# Side-chain swaps in a minibinder against a plasmid activator protein

The target is a plasmid replication, integration and excision activator from Pseudonocardiales, possibly just one domain of it.

Target sequence: MPIIPTRFAAEFGEVFPFGAFVLGVEPSIEFQSDPAAPKRQERDRETNELVWVVRALDANEEAARFGAEFKVKVAAPQQPVPPPKIQGFPYAPVEFEGLTITPYANNRGRIAHSFRAKGLKAPGGSKASRSANSEQKSAA

The site spanned the target's N-terminal tail, a helical turn around F66 and strands bearing P103, R110, I111 and H113. The binder had 77 residues in three helices.

Starting binder: NSKEEYERRLKEMEKIEEEILDILRNKPDTPETRKRRKELFKKYKELADFFYKYDNGDFIPLYTLFMTLKIYKPFVR

Co-folded model of the target and the binder:
Amino acid sequence: MPIIPTRFAAEFGEVFPFGAFVLGVEPSIEFQSDPAAPKRQERDRETNELVWVVRALDANEEAARFGAEFKVKVAAPQQPVPPPKIQGFPYAPVEFEGLTITPYANNRGRIAHSFRAKGLKAPGGSKASRSANSEQKSAA
Amino acid sequence: NSKEEYERRLKEMEKIEEEILDILRNKPDTPETRKRRKELFKKYKELADFFYKYDNGDFIPLYTLFMTLKIYKPFVR
Repeated sequence: MPIIPTRFAAEFGEVFPFGAFVLGVEPSIEFQSDPAAPKRQERDRETNELVWVVRALDANEEAARFGAEFKVKVAAPQQPVPPPKIQGFPYAPVEFEGLTITPYANNRGRIAHSFRAKGLKAPGGSKASRSANSEQKSAA
Repeated sequence: NSKEEYERRLKEMEKIEEEILDILRNKPDTPETRKRRKELFKKYKELADFFYKYDNGDFIPLYTLFMTLKIYKPFVR
């Protein structure tokens, strides 16, 4: 039995002990070899939900000199809503619920990590934003 | 020269990355594979310390290196 699966669970606080900030949220667009093809948003292969990319900044000041931006994919029927911003600061603090990591070799032959999460929340356990079944009850 | 040493250490780091991932995904969790991944992680950390001193981020994404050490620490305790 392998020591890790291809995609493994990770504790958000262990990976990001100082937390993170949301820089933006956008749809995850499928790779298409034909540039003339219409762009389509990626869907999660297990749930068939739309996939969104959350751009985030690691709040660890030690990491800032390394360019501490990372991306987290979230499967949700609607665009995730970030938690509220801190007054006087342009970015919302965030924790990623159900964080998973998929290691891969990038096109330069180096290890890289793809992050996914089930949702977003405010630090301290508040449910500020999640996939479609949180505070945004749809007319489903 | 220092450029040649830099490139040699980069190749060594890349091989360690490949072997760590191979062990974690393709090998069983035994005392032997645990010892090997601990050894590799130690070597990787030594290489990371070298690159933190001598790379300004132009050649290696230092944040990825930083995060790799954090991500795999639980698997080499």

All structures and binding outcomes here were computed, with nothing measured at the bench. Each trial modified the current lead, initially the starting binder, and was compared with it. Residues belong to the binder unless marked as the target's.

## Trial 1

The swaps were L21->V/N26->D/K70->L. L21 in the first helix rested against target P103, while N26 grazed target P2 and K70 grazed target V15, P17 and N60.

Predicted affinity fell sharply, and the variant was dropped. It had no reliable pose to inspect. Valine's shorter reach and lower helix propensity may have contributed.

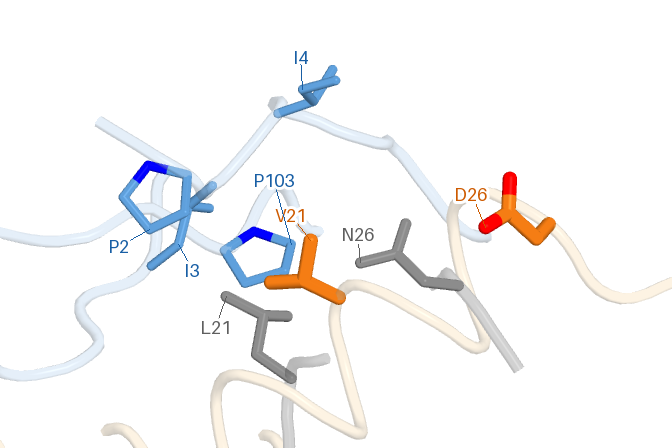
L21->V/N26->D near target P2, I3, I4 and P103, with old side chains gray, new ones orange and target residues blue. In every panel, a dashed line is a polar contact in that particular model; the text counts only contacts that most of the models share.

## Trial 2

In R25->L/Y63->L/I71->V, R25 had hydrogen-bonded to the backbone of target T6 and P103. Y63 had bonded to target D58 and lain against target A63, F66, A68 and F70. I71 had nestled among target F8, I101, H113 and F115.

Computed binding held about level, so the current lead stayed. The leucines kept some packing without those hydrogen bonds, and V71 lost target F115. New contacts, including a salt bridge from K70 to target D58, may have compensated.

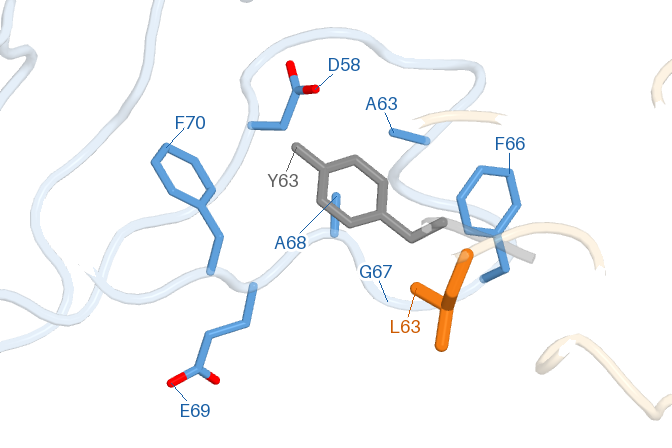
Y63->L beside target D58, A63, F66, A68 and F70.

## Trial 3

Next came E14->D/L62->N/T68->S. E14 leaned on target R110, L62 on target F66 and T68 on target H113.

Computed binding went down steeply, and the swaps were discarded. D14 formed a salt bridge with target R110, but N62 and S68 only skimmed their partners. Lost nonpolar packing in the third helix seemed the likelier cause.

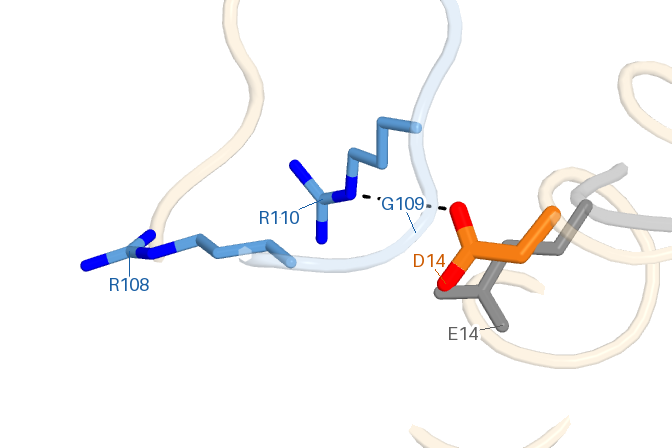
E14->D beside target R108, G109 and R110.

## Trial 4

This trial combined I23->M/I71->G/Y72->L. I23 brushed target I3, I71 filled the patch around target F8, and Y72 lay against target I111 and H113, hydrogen-bonding to the latter.

The set was predicted to diminish binding greatly and was rejected, with no dependable pose. Glycine removes the side chain and destabilizes helices, so it plausibly emptied a patch that valine had still occupied.

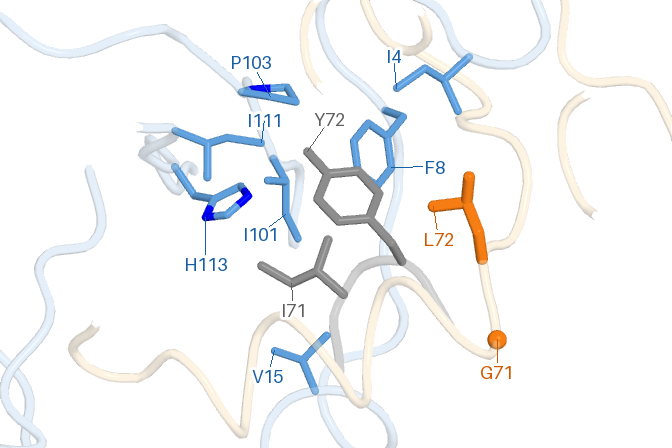
I71->G/Y72->L laid onto the earlier pose, near target F8, I101, I111 and H113.

## Trial 5

P61->I/Y72->F changed a third-helix proline at the fringe of target R110 and the tyrosine bonded to target H113.

Predicted affinity rose, making this the current lead. F72 packed against target P103, I111 and H113, while T68 took over hydrogen bonding to that histidine, so the tyrosine hydroxyl appeared dispensable. I61 remained peripheral, though replacing proline may have steadied the helix.

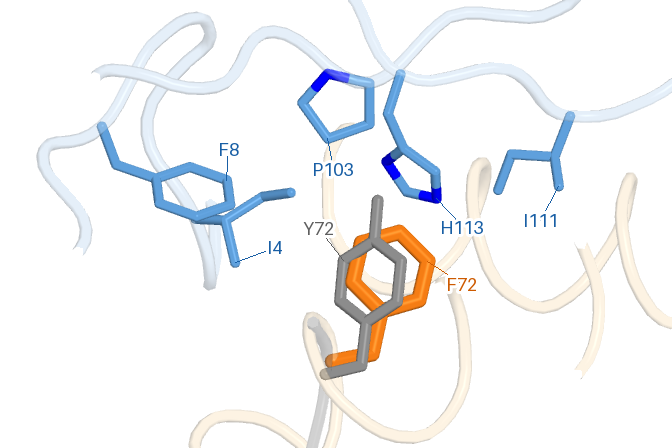
Y72->F among target P103, I111 and H113.

## Trial 6

The swaps were I23->F/K27->R/L62->N. I23 and K27 lightly touched the target's N-terminal tail, and L62 sat against target F66.

Computed binding went down, leaving the current lead in place. F23 and R27 found no lasting partners, D29 lost target I3, and F72 lost target I111. N62 still met target F66, but a polar amide probably suited that ring less well than leucine.

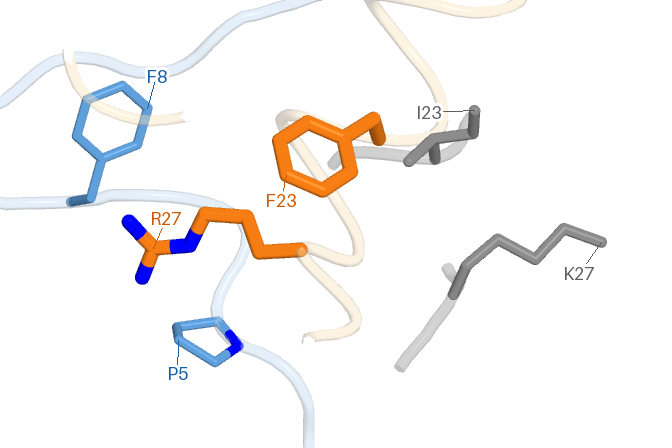
K27->R/I23->F near target P5 and F8, with the old binder laid onto the new pose.

## Trial 7

F59->P/I60->V/K70->N altered the third helix. F59 packed against target F66, I60 had no regular partner, and K70 now hydrogen-bonded to the backbone of target V15.

The combination was predicted to boost binding and became the current lead. P59 kept its contact, while V60 and N70 touched the target only lightly. Binder Y63 and F66 both gained packing against target F66. Proline is well tolerated at a helix's start and may have helped seat this one.

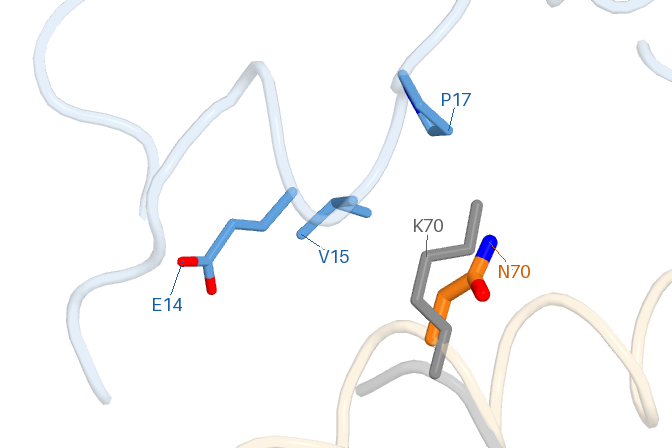
K70->N near target E14, V15 and P17.

## Trial 8

L10->E/E17->F changed the first helix. L10 made no consistent target contact, whereas E17 formed a salt bridge with target R110 and hydrogen-bonded to the backbone of target I111.

Predicted affinity fell a long way, and neither swap was kept. F17 packed against target I111 and H113 but could make neither polar interaction, a plausible cost. E10 merely grazed target R110, which M13 no longer packed against.

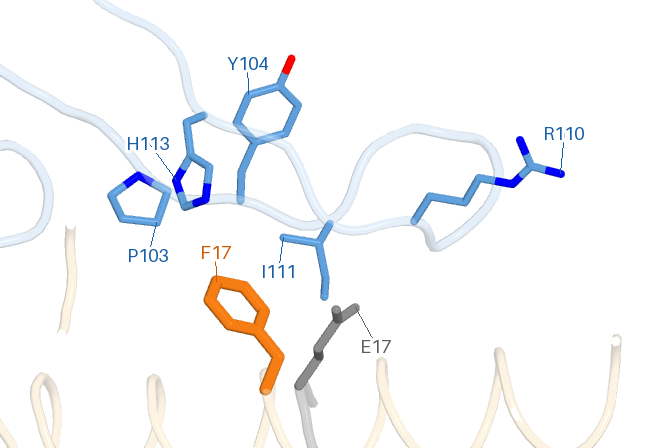
E17->F near target R110, I111 and H113.

## Trial 9

In D55->A/F75->H, loop residue D55 had no persistent target partner, and F75 had rested against target I4 and F8.

Computed binding went down drastically, so the current lead stood. No trustworthy pose emerged. Histidine may have been too polar for that greasy surface, or D55 may have supported the binder's own loop.

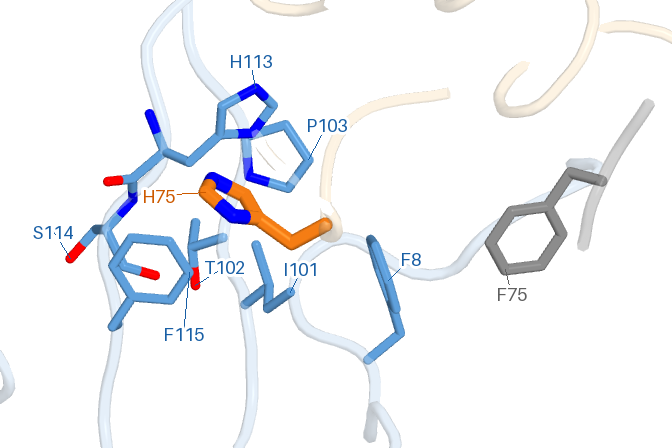
F75->H laid onto the earlier pose, near target F8, I101, H113 and F115.

## Trial 10

Next was E14->D/E18->A/R37->K. E14 now only skirted target G109 and R110, E18 had no stable contact, and R37 in the second helix lay against target I3.

These swaps were predicted to diminish binding severely and were set aside. D14 again paired with target R110, but K37 lost the target's tail, and T64 and T68 lost target I111. Those packing losses may have outweighed the salt bridge.

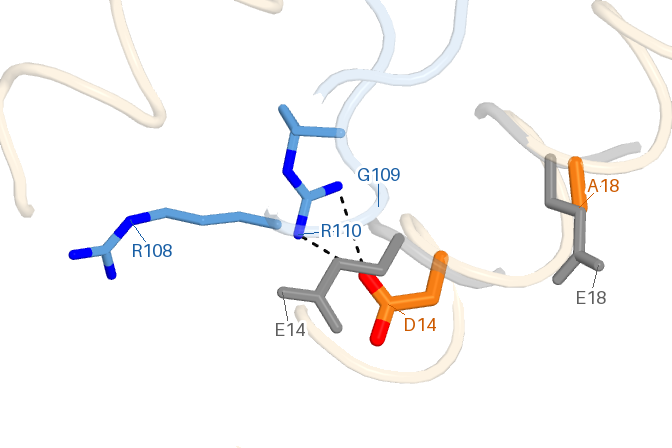
E14->D/E18->A near target R108, G109 and R110.

## Trial 11

R25->N/P28->L replaced the arginine bonded to the backbone of target T6 and P103, plus a loop proline brushing target M1 and I3.

Predicted affinity was essentially unchanged, and the current lead remained. N25 hydrogen-bonded to the backbone of target T6 and packed against target I3 and P5, while L28 made no lasting contact. A smaller hydrogen-bond donor could apparently stand in for arginine.

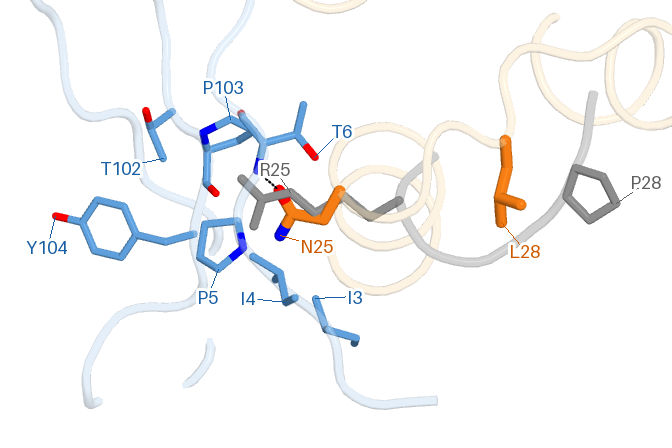
R25->N/P28->L beside target I3, P5, T6 and P103.

## Trial 12

P59->D/L62->V/Y63->F changed three residues that packed against target F66. Y63 also hydrogen-bonded to target D58.

Computed binding went down heavily, and the variant, lacking a credible pose, was abandoned. Since leucine at 63 had been tolerated, the missing hydroxyl alone seemed an unlikely explanation. Adding charge and shortening a side chain beside the target's ring may have mattered more.

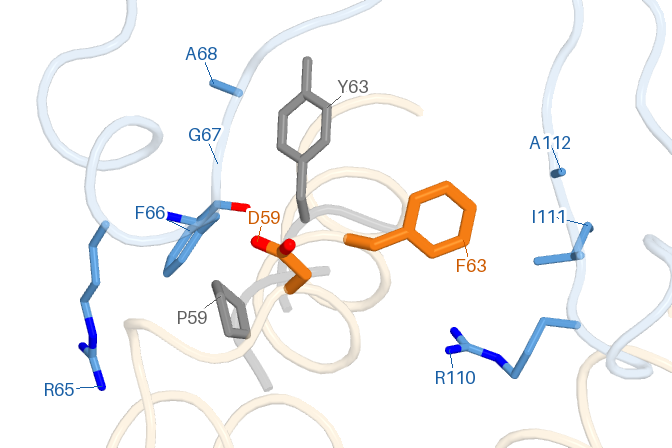
Y63->F/P59->D laid onto the earlier pose, near target R65, F66 and A68.

## Trial 13

The swaps were L24->I/R25->K. L24 packed against target I3 and I4 and bonded to them backbone to backbone, while R25 bonded to the backbone of target T6 and P103.

Predicted affinity fell, and the pair was passed over. I24 contacted target P103 instead of the tail, and K25 only grazed that proline. Because position 25 had accepted other replacements, the branched isoleucine disturbing the backbone pairing was the stronger suspect.

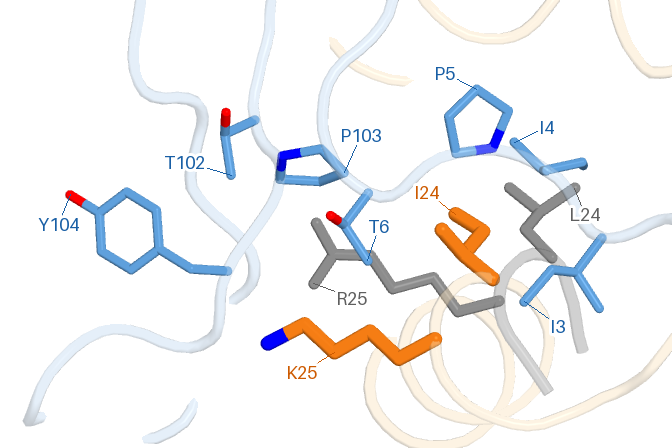
L24->I/R25->K near target I3, I4, T6 and P103.

## Trial 14

In L62->E/F72->L, L62 had covered target F66, and F72 had spanned target P103, I111 and H113.

The pair was predicted to diminish binding and went no further. E62 lost the target, and L72 barely reached target P103 and I111. Either a charge facing an aromatic ring or the loss of phenylalanine's broad face could explain this.

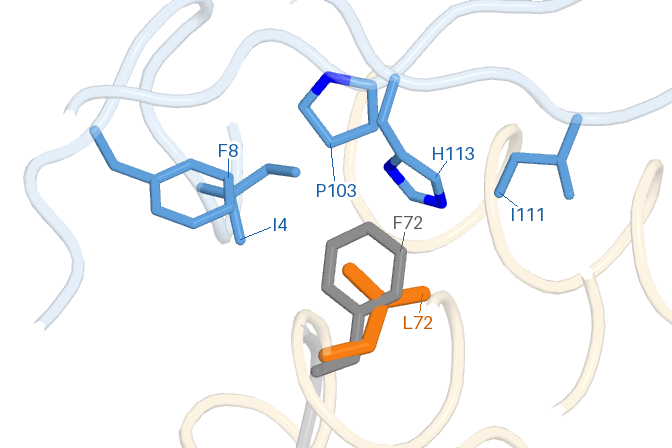
F72->L near target P103, I111 and H113.

## Trial 15

This trial made E14->D/K15->A/M67->I. E14 lightly touched target G109 and R110, K15 had no regular contact, and M67 packed against target F16 and F115.

Computed binding went up, and this became the current lead. D14 took over the salt bridge to target R110 from E17, I67 settled against target V15 and F16, and Y52 gained packing against target E62. D14 had also appeared in two large predicted losses, so isoleucine's fit or helix-friendly A15 may have been important.

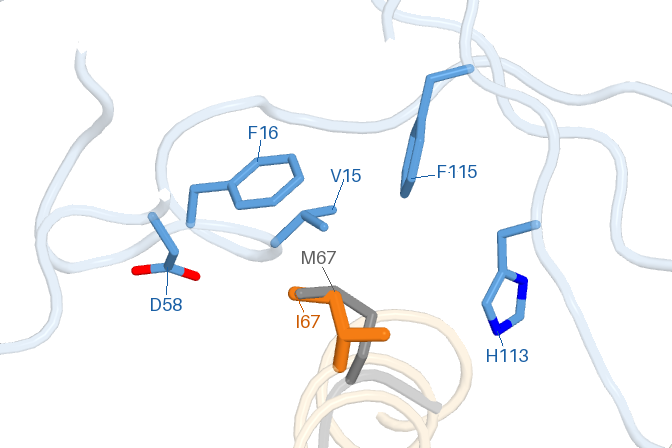
M67->I among target V15, F16 and F115.

## Trial 16

Next came L10->E/E17->F/E18->A. L10 brushed target R110, E17 still bonded to the backbone of target I111, and E18 had no steady partner.

Predicted affinity fell markedly, so the current lead was retained. F17 touched target I111 without the hydrogen bond, and E10 and A18 added little. R37 lost target I3 and Y52 lost target E62, suggesting a wider shift in the fit.

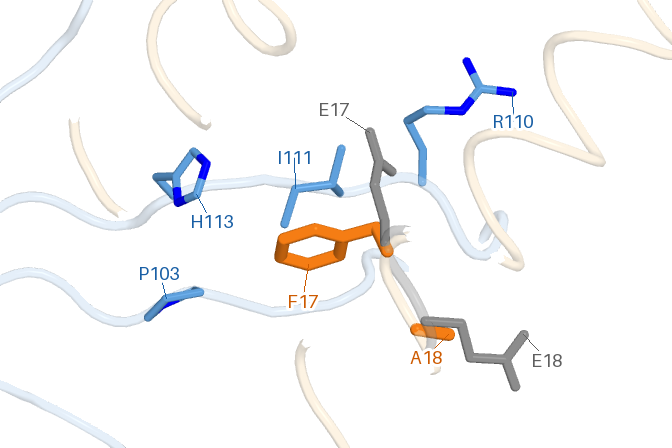
E17->F/E18->A near target P103, R110, I111 and H113.

## Trial 17

L10->E/E17->F made the same swaps beside target R110 and I111, this time leaving E18 intact.

Computed binding went down by a wide margin, and the pair was rejected. The loss therefore did not require A18. E10 formed a salt bridge with target R110, but M13 lost that arginine and F17 lacked the backbone bond. Either swap could have been responsible.

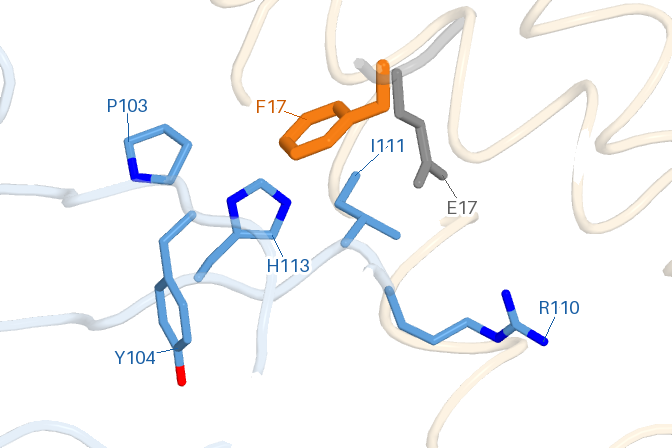
E17->F beside target P103, R110 and I111.

## Trial 18

In L10->E/R25->L/F75->M, L10 had grazed target R110, R25 had bonded to the backbone of target T6 and P103, and F75 had packed against target I4 and F8.

The set was predicted to diminish binding substantially and was not kept. E10 paired with target R110, L25 retained only target I4, and M75 kept both partners. With L25 tolerated earlier, suspicion fell on flexible methionine or on E10, whose every appearance accompanied a large predicted loss. The contacts did not settle it.

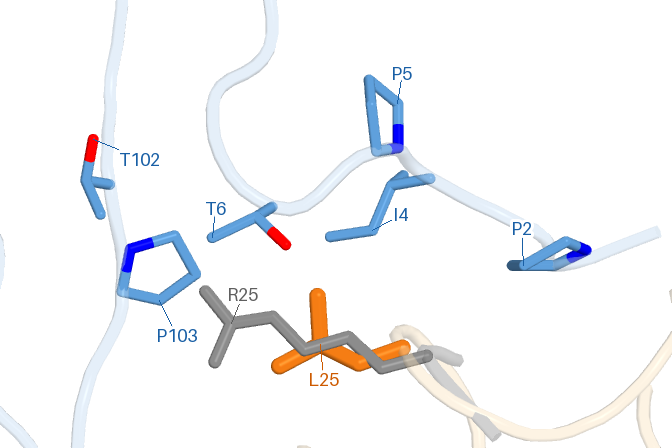
R25->L near target I4, T6 and P103.

## What the predictions favor at this site

The best design came from trial 15 and carried E14->D/K15->A/F59->P/I60->V/P61->I/M67->I/K70->N/Y72->F. Its modelled interface was confident, and its predicted binding was far above the starting binder's.

Final binder: NSKEEYERRLKEMDAIEEEILDILRNKPDTPETRKRRKELFKKYKELADFFYKYDNGDPVILYTLFITLNIFKPFVR

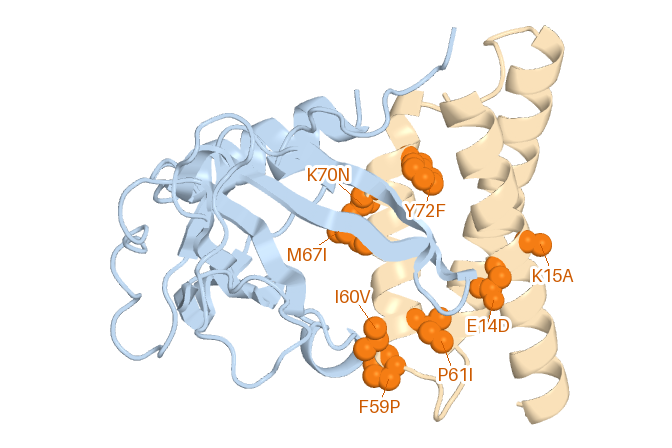
The final complex, with the target pale blue, the binder pale orange and side chains that differ from the start as orange spheres.

Every trial bundled swaps, so individual preferences remain inferences. The predictions favor a largely nonpolar third helix: P59, L62, Y63 and binder F66 around target F66, I67 against target V15 and F16, and I71 or valine in the patch lined by target F8, I101 and H113. They also favor phenylalanine at 72 and 75, facing target I111 and target I4 and F8, respectively.

Around that core, the favored design uses D14 to pair with target R110, E17 to bond to the backbone of target I111, and T68 to bond to target H113. L21 covers target P103, while L24 and R37 hold the target's tail. Position 25 is more forgiving.

The predictions argue against polar or charged residues at 62, glycine at 71, leucine at 72, histidine or methionine at 75, isoleucine at 24 and the L10->E/E17->F pair. Above all, they disfavor giving up packing or backbone hydrogen bonds in exchange for a salt bridge to target R110.